Mutating a minibinder against an Arm DNA-binding domain

An exposed β-strand poses a twofold chemical problem: a partner has to satisfy its backbone hydrogen bonds while also fitting the side chains on either face. Here the strand belongs to an Arm DNA-binding domain-containing protein from Vibrio, and the site mixes aromatic and aliphatic groups with positively charged ones. All structures and outcomes below are computed, so they are plausible predictions that no measurement has verified.

Target sequence: VRPTGTMTWIFRFQVGKTHEKITMGRYVKLKPETGMTLEQARTEAGRYRSWLENNKNPKLELAREQREQDEAKTFDDAFASFDEKRLSKQLRGEQARTIYIRDIKPFIGHIKLDELRIHDLNKVFDAKVDESGKRKAGAIGACHKIINQVINHALAL

Starting binder, 63 residues: MDPRPDWILELIIKLKNNRKIYIVYDEDDDKIRVIVEDDKGKKLVRDFPDSDFEEVVEWVRKE

Computed backbone of the complex, before any changes:
């Protein structure tokens, strides 16, 4: 028999009289390959067992987790909401939009708010130097103010 | 003693000609069960200690 390709982890379970399965992923012996080692599969199966013991269908619970992850907002999403509700209505917001698009969005716009870290913000600030290499305190302050306003707007929601 | 929920953690290897190998990990009994299923659905079954898991997987990959 010729060598096999991918080996796949399956979790089979029963809900009432219905037999179900979850395809968990590809077997790997060691990270960093994409897939699940034995230890990872046992840990994940433990999560499914816990759900089953609490009368929850692991398939449905996994789908719920995925929807929550897909709905997580990026910084860009938060800025769009802030722009719509605050900048468009009360302030001449074109300067703030220009600063955001030019100076902030390229560095952190794609980052989900719950994953945003201080070192991400420092990339924004570290980029604001003049031709002599001196930090532009006014530009940094403007970026910092906009970032704080966007975060505070997102937290109020 | 209450019956436990019926669940199985297994590794499936699909071979050519619709044959399959299942490696079933039995956490409660510290063993693995290897099931070789032919294209007609007939099964051959053999048990190994769970400590042999990686050795059994390597054997299956090379066969």
């Amino acid at each position: 028999v010729r060598p096999t390709g991918t080996m796949t982890w399956i979790f089979r379970f029963q809900v009432g009289k219905t037999h179900e399965k979850i395809t968990m992923g590809r077997y790997v012996k060691l990270k960093p390959e994409t897939g699940m080692t034995l230890e990872q599969a046992r840990t994940e199966a433990g999560r499914y067992r816990s759900w089953l013991e609490n009368n929850k269908n692991p398939k449905l619970e996994l789908a719920r987790e995925q929807r929550e992850q897909d709905e997580a907002k990026t910084f860009d999403d938060a800025f769009a909401s802030f722009d719509e509700k605050r900048l468009s209505k009360q302030l001449r917001g074109e300067q703030a939009r220009t600063i955001y698009i030019r100076d902030i969005k390229p560095f952190i716009g794609h980052i989900k708010l719950d994953e945003l870290r201080i070192h991400d913000l420092n990339k924004v600030f570290d980029a604001k130097v003049d031709e002599s290499g001196k930090r532009k305190a006014g530009a940094i302050g403007a970026c910092h103010k906009i970032i704080n306003q966007v975060i505070n707007h997102a937290l109020a929601l | 003693m209450d019956p436990r929920p019926d669940w199985i953690l297994e590794l499936i290897i699909k071979l050519k000609n619709n044959r399959k190998i299942y490696i079933v990990y039995d956490e409660d009994d510290d063993k693995i069960r290897v099931i070789v299923e032919d294209d007609k659905g007939k099964k051959l079954v053999r048990d190994f200690p769970d400590s042999d898991f990686e050795e059994v997987v390597e054997w299956v990959r090379k066969e």

The binder lays its first strand alongside the target's, pairing backbones with target Thr8, Ile10, Arg12 and Gln14. Its second strand and its helix add contacts around target Tyr27, Leu38 and Arg42. Mutations always refer to the binder. Each trial is built on the best design so far, called the reference, and compared with it.

Trial 1 is p.Glu54Asp + p.Glu58Ser, in the binder's helix. Glu54 only grazes target Tyr27 and Lys29, and Glu58 grazes Lys29. In the presence of the pair, predicted binding appears diminished, and the starting design stays the reference. Asp54 remains marginal and Ser58 has no lasting contact. Elsewhere, binder Glu10 loses its packing on target Ile10, and binder Tyr25 on target Leu38. Both new residues favor helices less than glutamate does, which may unsettle the fit, but their effects cannot be separated.

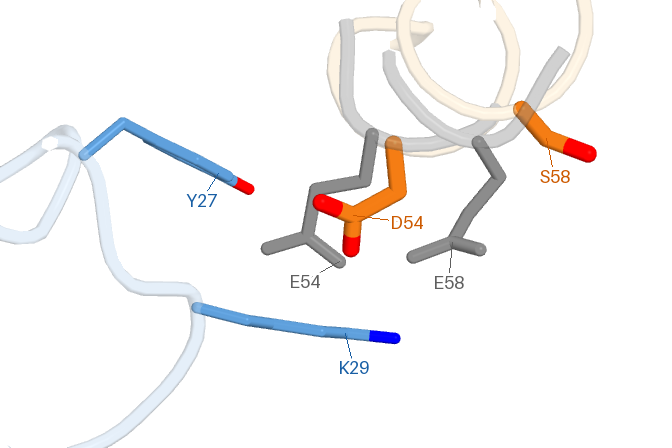
p.Glu54Asp + p.Glu58Ser near target Tyr27 and Lys29; in all close-ups, old side chains are gray, new ones orange and target residues blue. Each close-up shows one of several predicted models, with close polar atoms joined by dashes; a bond that most other predictions lack is treated as absent in the text.

Trial 2 is p.Leu9Ile, in the first strand. Leu9 nestles among target Trp9, Met24, Ala41, Arg42 and Ala45. Built from the reference, the variant is predicted to be much the weaker binder and is dropped. It yields no reliable placement on the target, so its contacts cannot be read. Isoleucine is the same size as leucine but branches next to the backbone, a shape this pocket probably cannot accommodate.

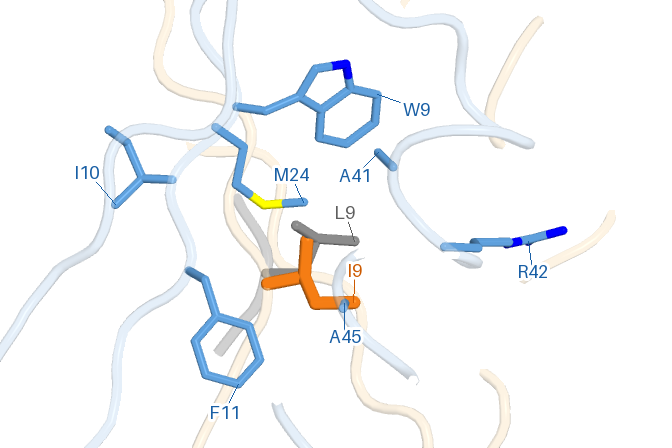
p.Leu9Ile with target Trp9, Ile10, Phe11, Met24, Ala41, Arg42 and Ala45.

Trial 3 is p.Leu15Ile, farther along that strand, where Leu15 has no persistent contact with the target. Flagging this mutation as probably far looser than the reference, which stands. Again the complex cannot be modelled with confidence. The contacts offer no explanation, though Leu15 might support the binder's own fold.

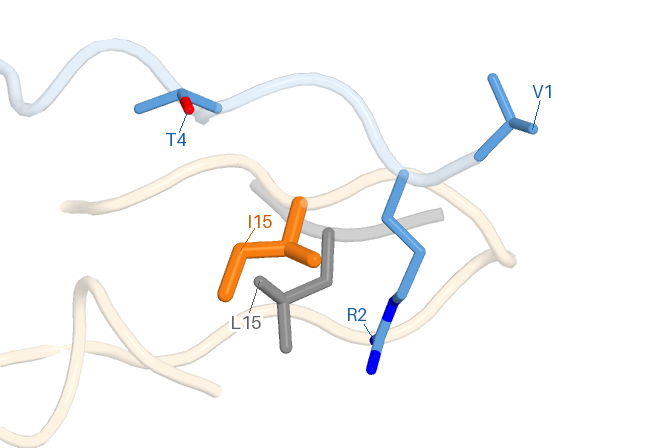
p.Leu15Ile with target Val1, Arg2 and Thr4.

Trial 4 is p.Ile8Ser + p.Glu54Tyr. Ile8, in the first strand, pairs its backbone with target Arg12, while Glu54 brushes target Tyr27 and Lys29. With both mutations present, predicted binding appears greatly enhanced, and this variant becomes the reference. Ser8 keeps the backbone bond, and Tyr54 packs against target Lys29 and Leu38. Binder Arg4 also comes near target Arg12, a like-charge approach unlikely to help. An aromatic ring covering leucine and the aliphatic stem of lysine is a plausible source of the gain, but neither mutation is tested alone.

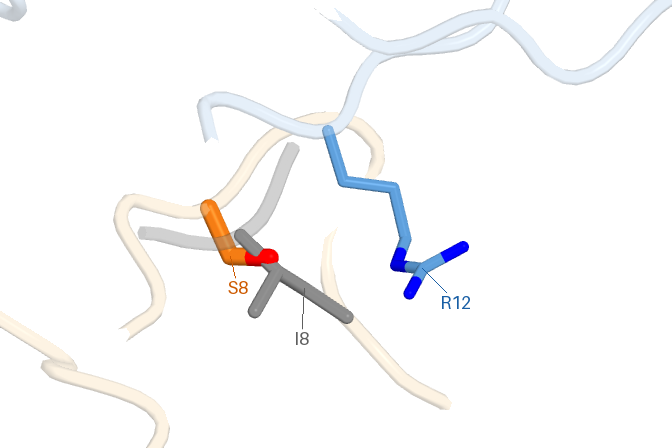
p.Ile8Ser beside target Arg12.

Trial 5 is p.Trp7Asn, at the beginning of the first strand. In the reference, Trp7 lies against target Phe11, Phe13, Arg49, Leu52 and Glu53. The resulting variant is expected to be the weaker binder and is set aside. Asn7 makes backbone hydrogen bonds to target Arg12 and Arg49, and binder Asp2 and Arg4 also engage Arg12. However, three binder contacts disappear: Asp6 with target Gln14, the Glu10 salt bridge to target Arg12, and Tyr25 with target Leu38. New polar bonds apparently cannot replace the broad surface that the indole buries.

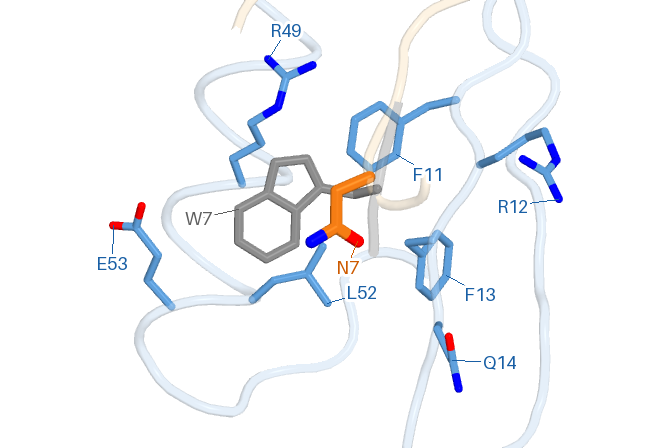
p.Trp7Asn with target Phe11, Arg12, Phe13, Gln14, Arg49, Leu52 and Glu53.

Trial 6 is p.Lys16His, at the far end of the first strand. Lys16 sits near target Arg2 in the starting design but has no stable partner in the present reference. Flagging the mutation as probably indistinguishable from the reference, so it is not kept. His16 merely skims target Arg2, which suggests this position is too peripheral to matter much.

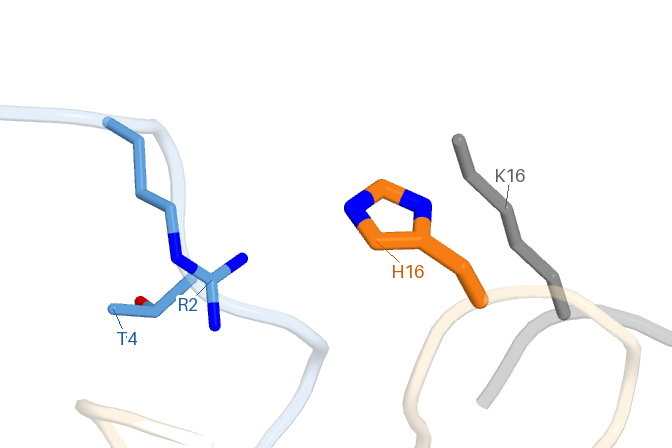
p.Lys16His near target Arg2 and Thr4.

Trial 7 is p.Ser8Ala + p.Ile12Lys, both in the first strand. Ser8 pairs with the backbone of target Arg12; Ile12 pairs with target Thr8 and rests on target Ile10. In their presence, modelled binding appears unaffected, and the reference stays. All those contacts survive, although Lys12 brings its positive charge close to target Lys21. The serine hydroxyl seems dispensable, and the methylenes of lysine can evidently stand in for isoleucine.

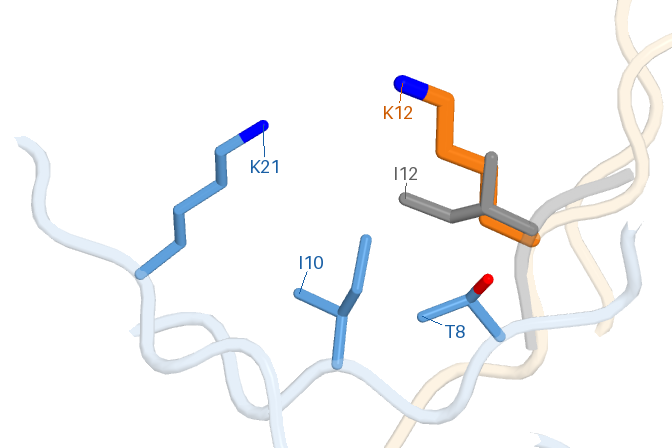
p.Ile12Lys with target Thr8, Ile10 and Lys21.

Trial 8 is p.Lys16Ala, again replacing the lysine that lacks a stable partner. This variant is predicted to bind neither more strongly nor more weakly, and is not carried forward. Ala16 makes only glancing contact with target Thr4. Together with the histidine result, this implies that neither length nor charge counts for much here.

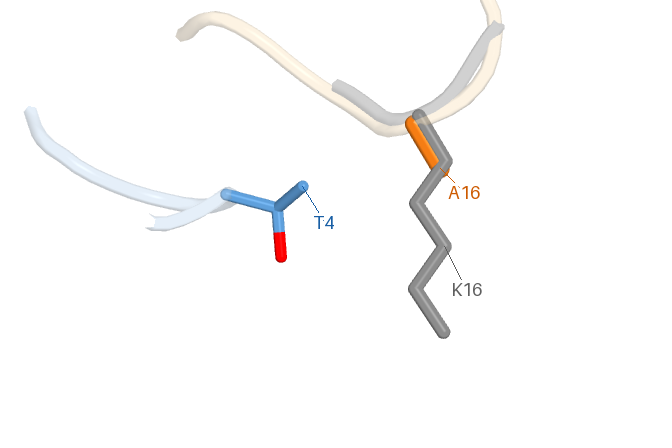
p.Lys16Ala near target Thr4.

Trial 9 is p.Tyr25Gly, in the second strand. Tyr25 packs on target Leu38 and Arg42 and hydrogen-bonds to that arginine. Flagging this one as probably on a par with the reference, which is retained. Gly25 has no lasting contact, and target Arg42 exchanges its salt bridge with binder Glu27 for one with binder Asp50. That a whole ring can go at no evident cost suggests that tyrosine contributes little net benefit, or that the rearrangement compensates.

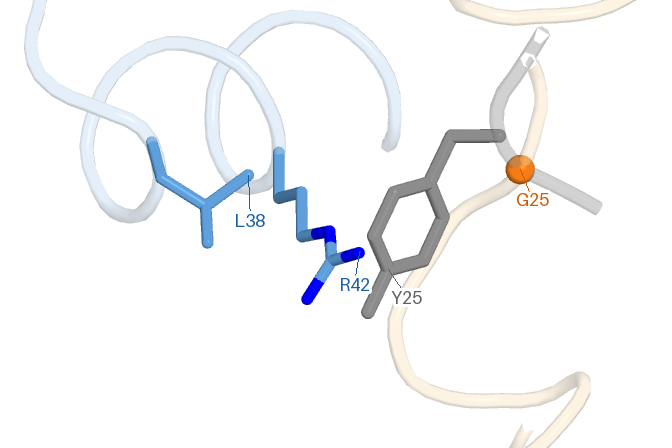
p.Tyr25Gly with target Leu38 and Arg42.

Trial 10 is p.Tyr25Phe, which removes just the hydroxyl from the same ring on target Leu38 and Arg42. With this mutation, predicted binding appears enhanced, and the variant becomes the reference, carrying Ser8 and Tyr54 with it. Phe25 gives up the hydrogen bond, keeps both packing partners and adds target Trp9. Binder Asp50 forms a salt bridge to target Arg42, this time with the Glu27 bridge intact. The likely reading is that the hydroxyl hinders the fit: glycine removes it along with the useful ring, whereas phenylalanine lets the ring settle into the hydrophobic patch.

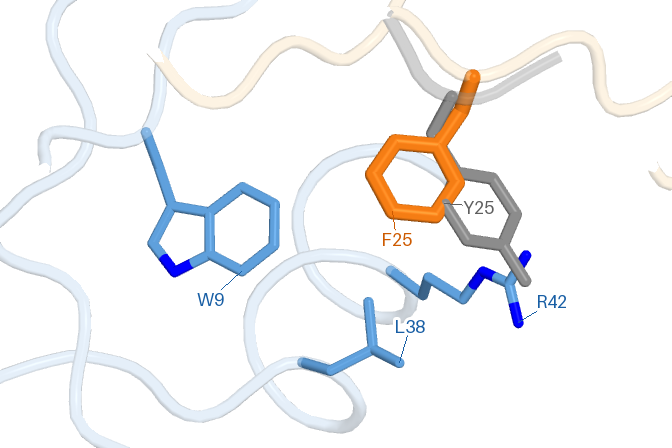
p.Tyr25Phe with target Trp9, Leu38 and Arg42.

Trial 11 is p.Ser8Tyr + p.Leu11Asn, in the first strand. Ser8 supplies its backbone bond to target Arg12, and Leu11 packs among target Met7, Thr8, Trp9 and Tyr27. The double variant is computed to be far the weaker binder and is discarded. Tyr8 leans on Arg12 without the backbone bond, and Asn11 retains only Met7. Binder Leu9, between them, loses target Met24, Ala41 and Arg42. A polar amide in a nonpolar cluster and a bulky ring disturbing the strand pairing could each be responsible.

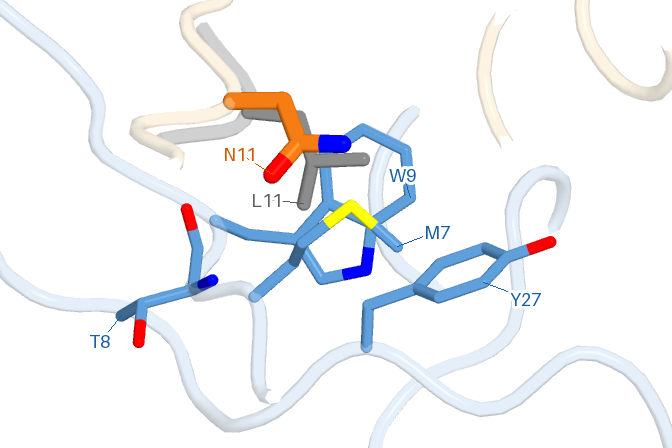
p.Leu11Asn with target Met7, Thr8, Trp9 and Tyr27.

Trial 12 is p.Ile12Met, at the strand residue that pairs with target Thr8 and rests on target Ile10. Flagging it as probably no different from the reference, so isoleucine stays. Met12 reproduces both contacts, while binder Lys42 comes near the like-charged target Arg12. As with lysine, a side chain with some aliphatic length seems sufficient.

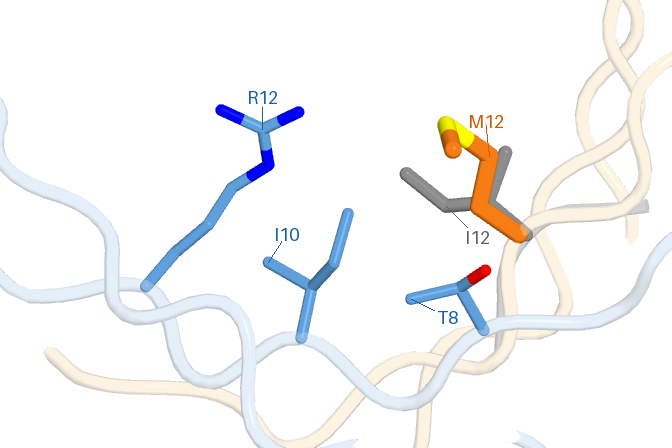
p.Ile12Met with target Thr8, Ile10 and Arg12.

Trial 13 is p.Lys14Glu + p.Leu44Phe. Lys14, in the first strand, makes backbone bonds to target Gly5 and Thr6; Leu44, in the fourth, has no regular contact with the target. With the two in place, predicted binding appears unaffected, and neither is adopted. Glu14 keeps only the Thr6 pairing, and Phe44 finds no partner either. Charge reversal is probably tolerated because position 14 works mainly through its backbone.

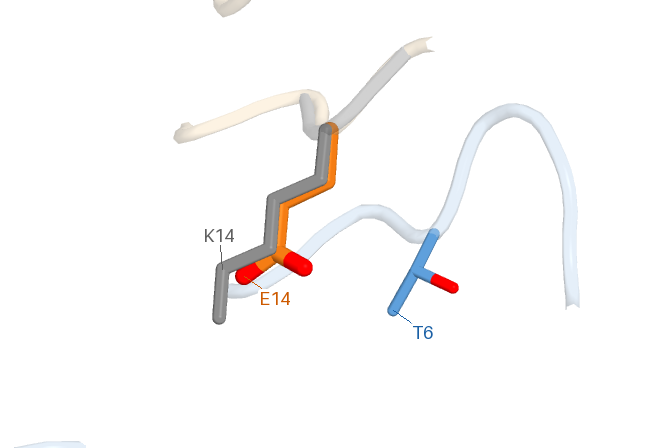
p.Lys14Glu beside target Thr6.

Trial 14 is p.Lys14Glu + p.Arg61Ala. Lys14 again starts out paired with target Gly5 and Thr6, and Arg61, near the end of the helix, lies on target Met7. The variant is expected to be neither the stronger nor the weaker binder, leaving the reference in place. Glu14 lets go of Gly5 but adds a hydrogen bond and packing at Thr6, while Ala61 touches target Pro3 instead of Met7. These exchanges at the rim may simply balance.

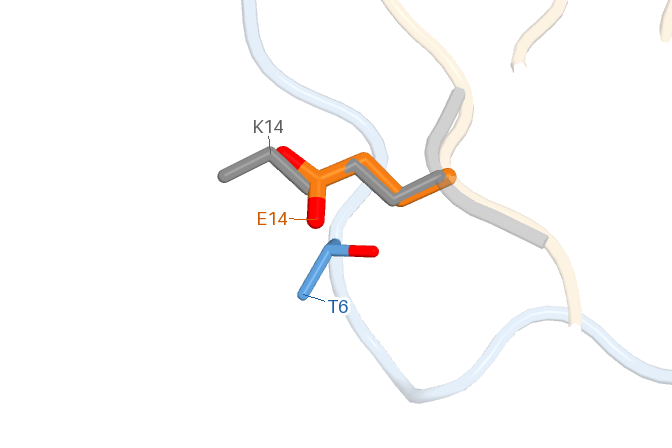
p.Lys14Glu with target Thr6.

Trial 15 is p.Glu58Asp, shortening the helix residue that grazes target Lys29. Flagging the change as probably indistinguishable from the reference, which carries on. Asp58 grazes the same lysine. So fleeting a contact presumably contributes little at either length.

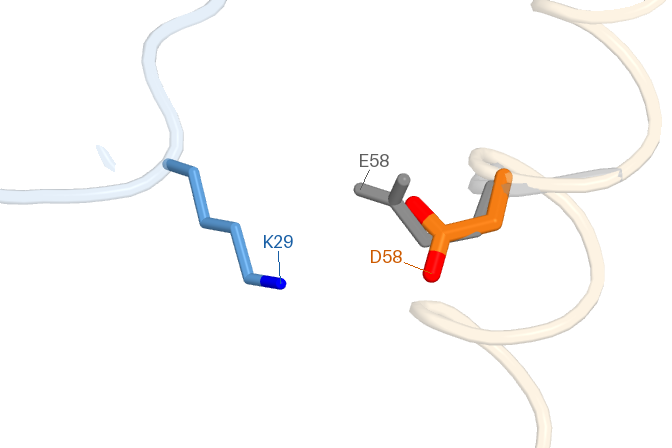
p.Glu58Asp near target Lys29.

Trial 16 is p.Glu10Leu, in the middle of the first strand. Glu10 pairs its backbone with target Ile10, and both packs and forms a salt bridge with target Arg12. In the presence of leucine, modelled binding appears unchanged, so glutamate remains. Leu10 keeps the backbone bond and packs on both Ile10 and Arg12. Added nonpolar contact may offset the lost ion pair.

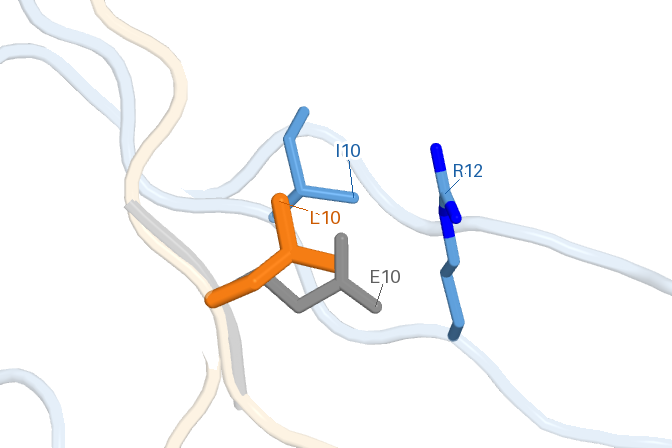
p.Glu10Leu with target Ile10 and Arg12.

Trial 17 is p.Leu11Phe + p.Glu27Asp. Leu11 sits among target Met7, Thr8, Trp9 and Tyr27, and Glu27, in a binder loop, forms a salt bridge with target Arg42. Relative to the reference, this variant is the weaker predicted binder and is not kept. Asp27 preserves the bridge, but Phe11 loses Thr8, and binder Lys16 loses a contact it has with target Thr4 in this reference. The rigid ring may fit leucine's space poorly, though the shorter acid could share the blame.

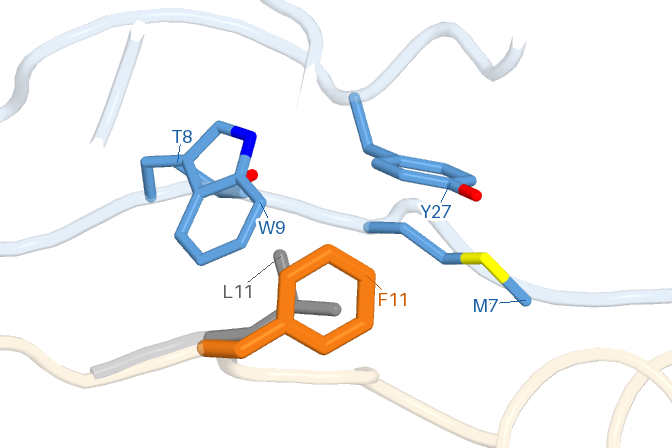
p.Leu11Phe with target Met7, Thr8, Trp9 and Tyr27.

Trial 18 is p.Glu58Gln, neutralizing the helix glutamate that brushes target Lys29. Flagging it as probably equivalent to the reference, which is unchanged. Gln58 has no persistent contact, so the negative charge here seems to add little.

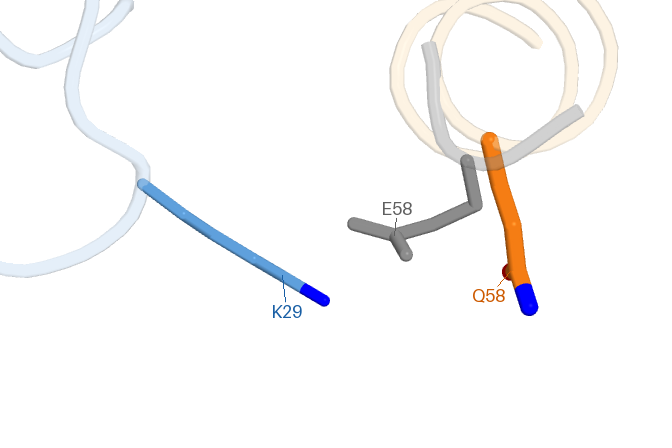
p.Glu58Gln near target Lys29.

Trial 19 is p.Leu15Thr + p.Phe25Trp. Leu15 only skims target Thr4, while Phe25 packs on target Trp9, Leu38 and Arg42. In the presence of both, predicted binding appears diminished, and the reference holds. Thr15 has no lasting contact, and Trp25 keeps only Leu38. The indole may be too large for the patch. Yet threonine, like the isoleucine tried earlier at position 15, branches next to the backbone, so either mutation could be the cause.

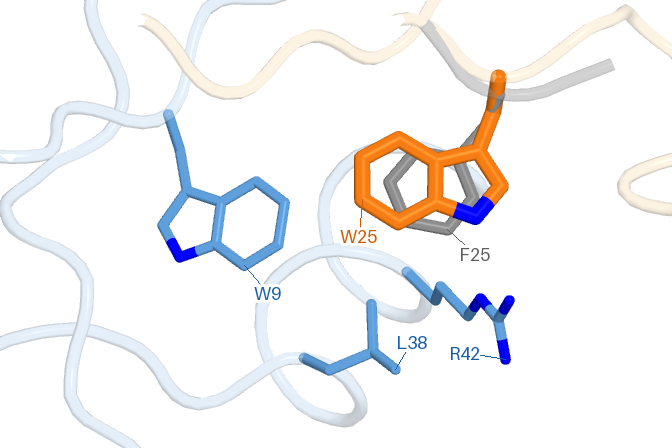
p.Phe25Trp with target Trp9, Leu38 and Arg42.

The best design overall is the one from trial 10, carrying p.Ile8Ser + p.Tyr25Phe + p.Glu54Tyr. It is predicted to bind far better than the starting design, with a confidently modelled interface.

Final binder: MDPRPDWSLELIIKLKNNRKIYIVFDEDDDKIRVIVEDDKGKKLVRDFPDSDFYEVVEWVRKE

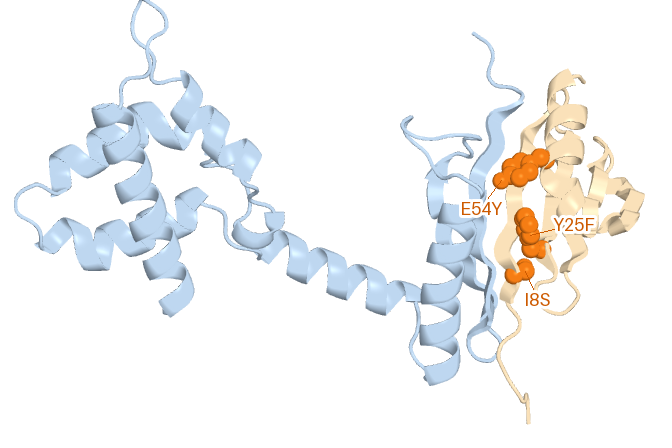
The whole final complex, with the target pale blue, the binder pale orange and side chains that differ from the start as orange spheres.

For this target, the predictions favor a paired strand, held by backbone bonds from binder positions 6, 8, 10, 12 and 14, with closely fitted hydrophobic side chains between them. They favor tryptophan at 7 over target Phe11 and Phe13, leucine at 9 in the pocket beside target Trp9 and Met24, and, on evidence from paired mutations only, leucine at 11 against target Met7 and Tyr27. Around target Leu38 they favor aromatic cover: phenylalanine at 25, the unvaried Phe53, and tyrosine at 54, whose gain comes jointly with serine at 8. Binder Glu27 and Asp50 complement target Arg42, and binder Ile13 and Val57 cover target Met7.

Position 8 accepts serine or alanine, and positions 10, 12, 14, 16, 58 and 61 tolerate varied replacements without predicted gain. The predictions argue against isoleucine at 9, a small polar residue at 7, and branching next to the backbone at 15, despite its scant contact with the target. Less certainly, because each comes with a second mutation, they disfavor a bulky ring at 8, asparagine or phenylalanine at 11, tryptophan at 25 and aspartate at 54.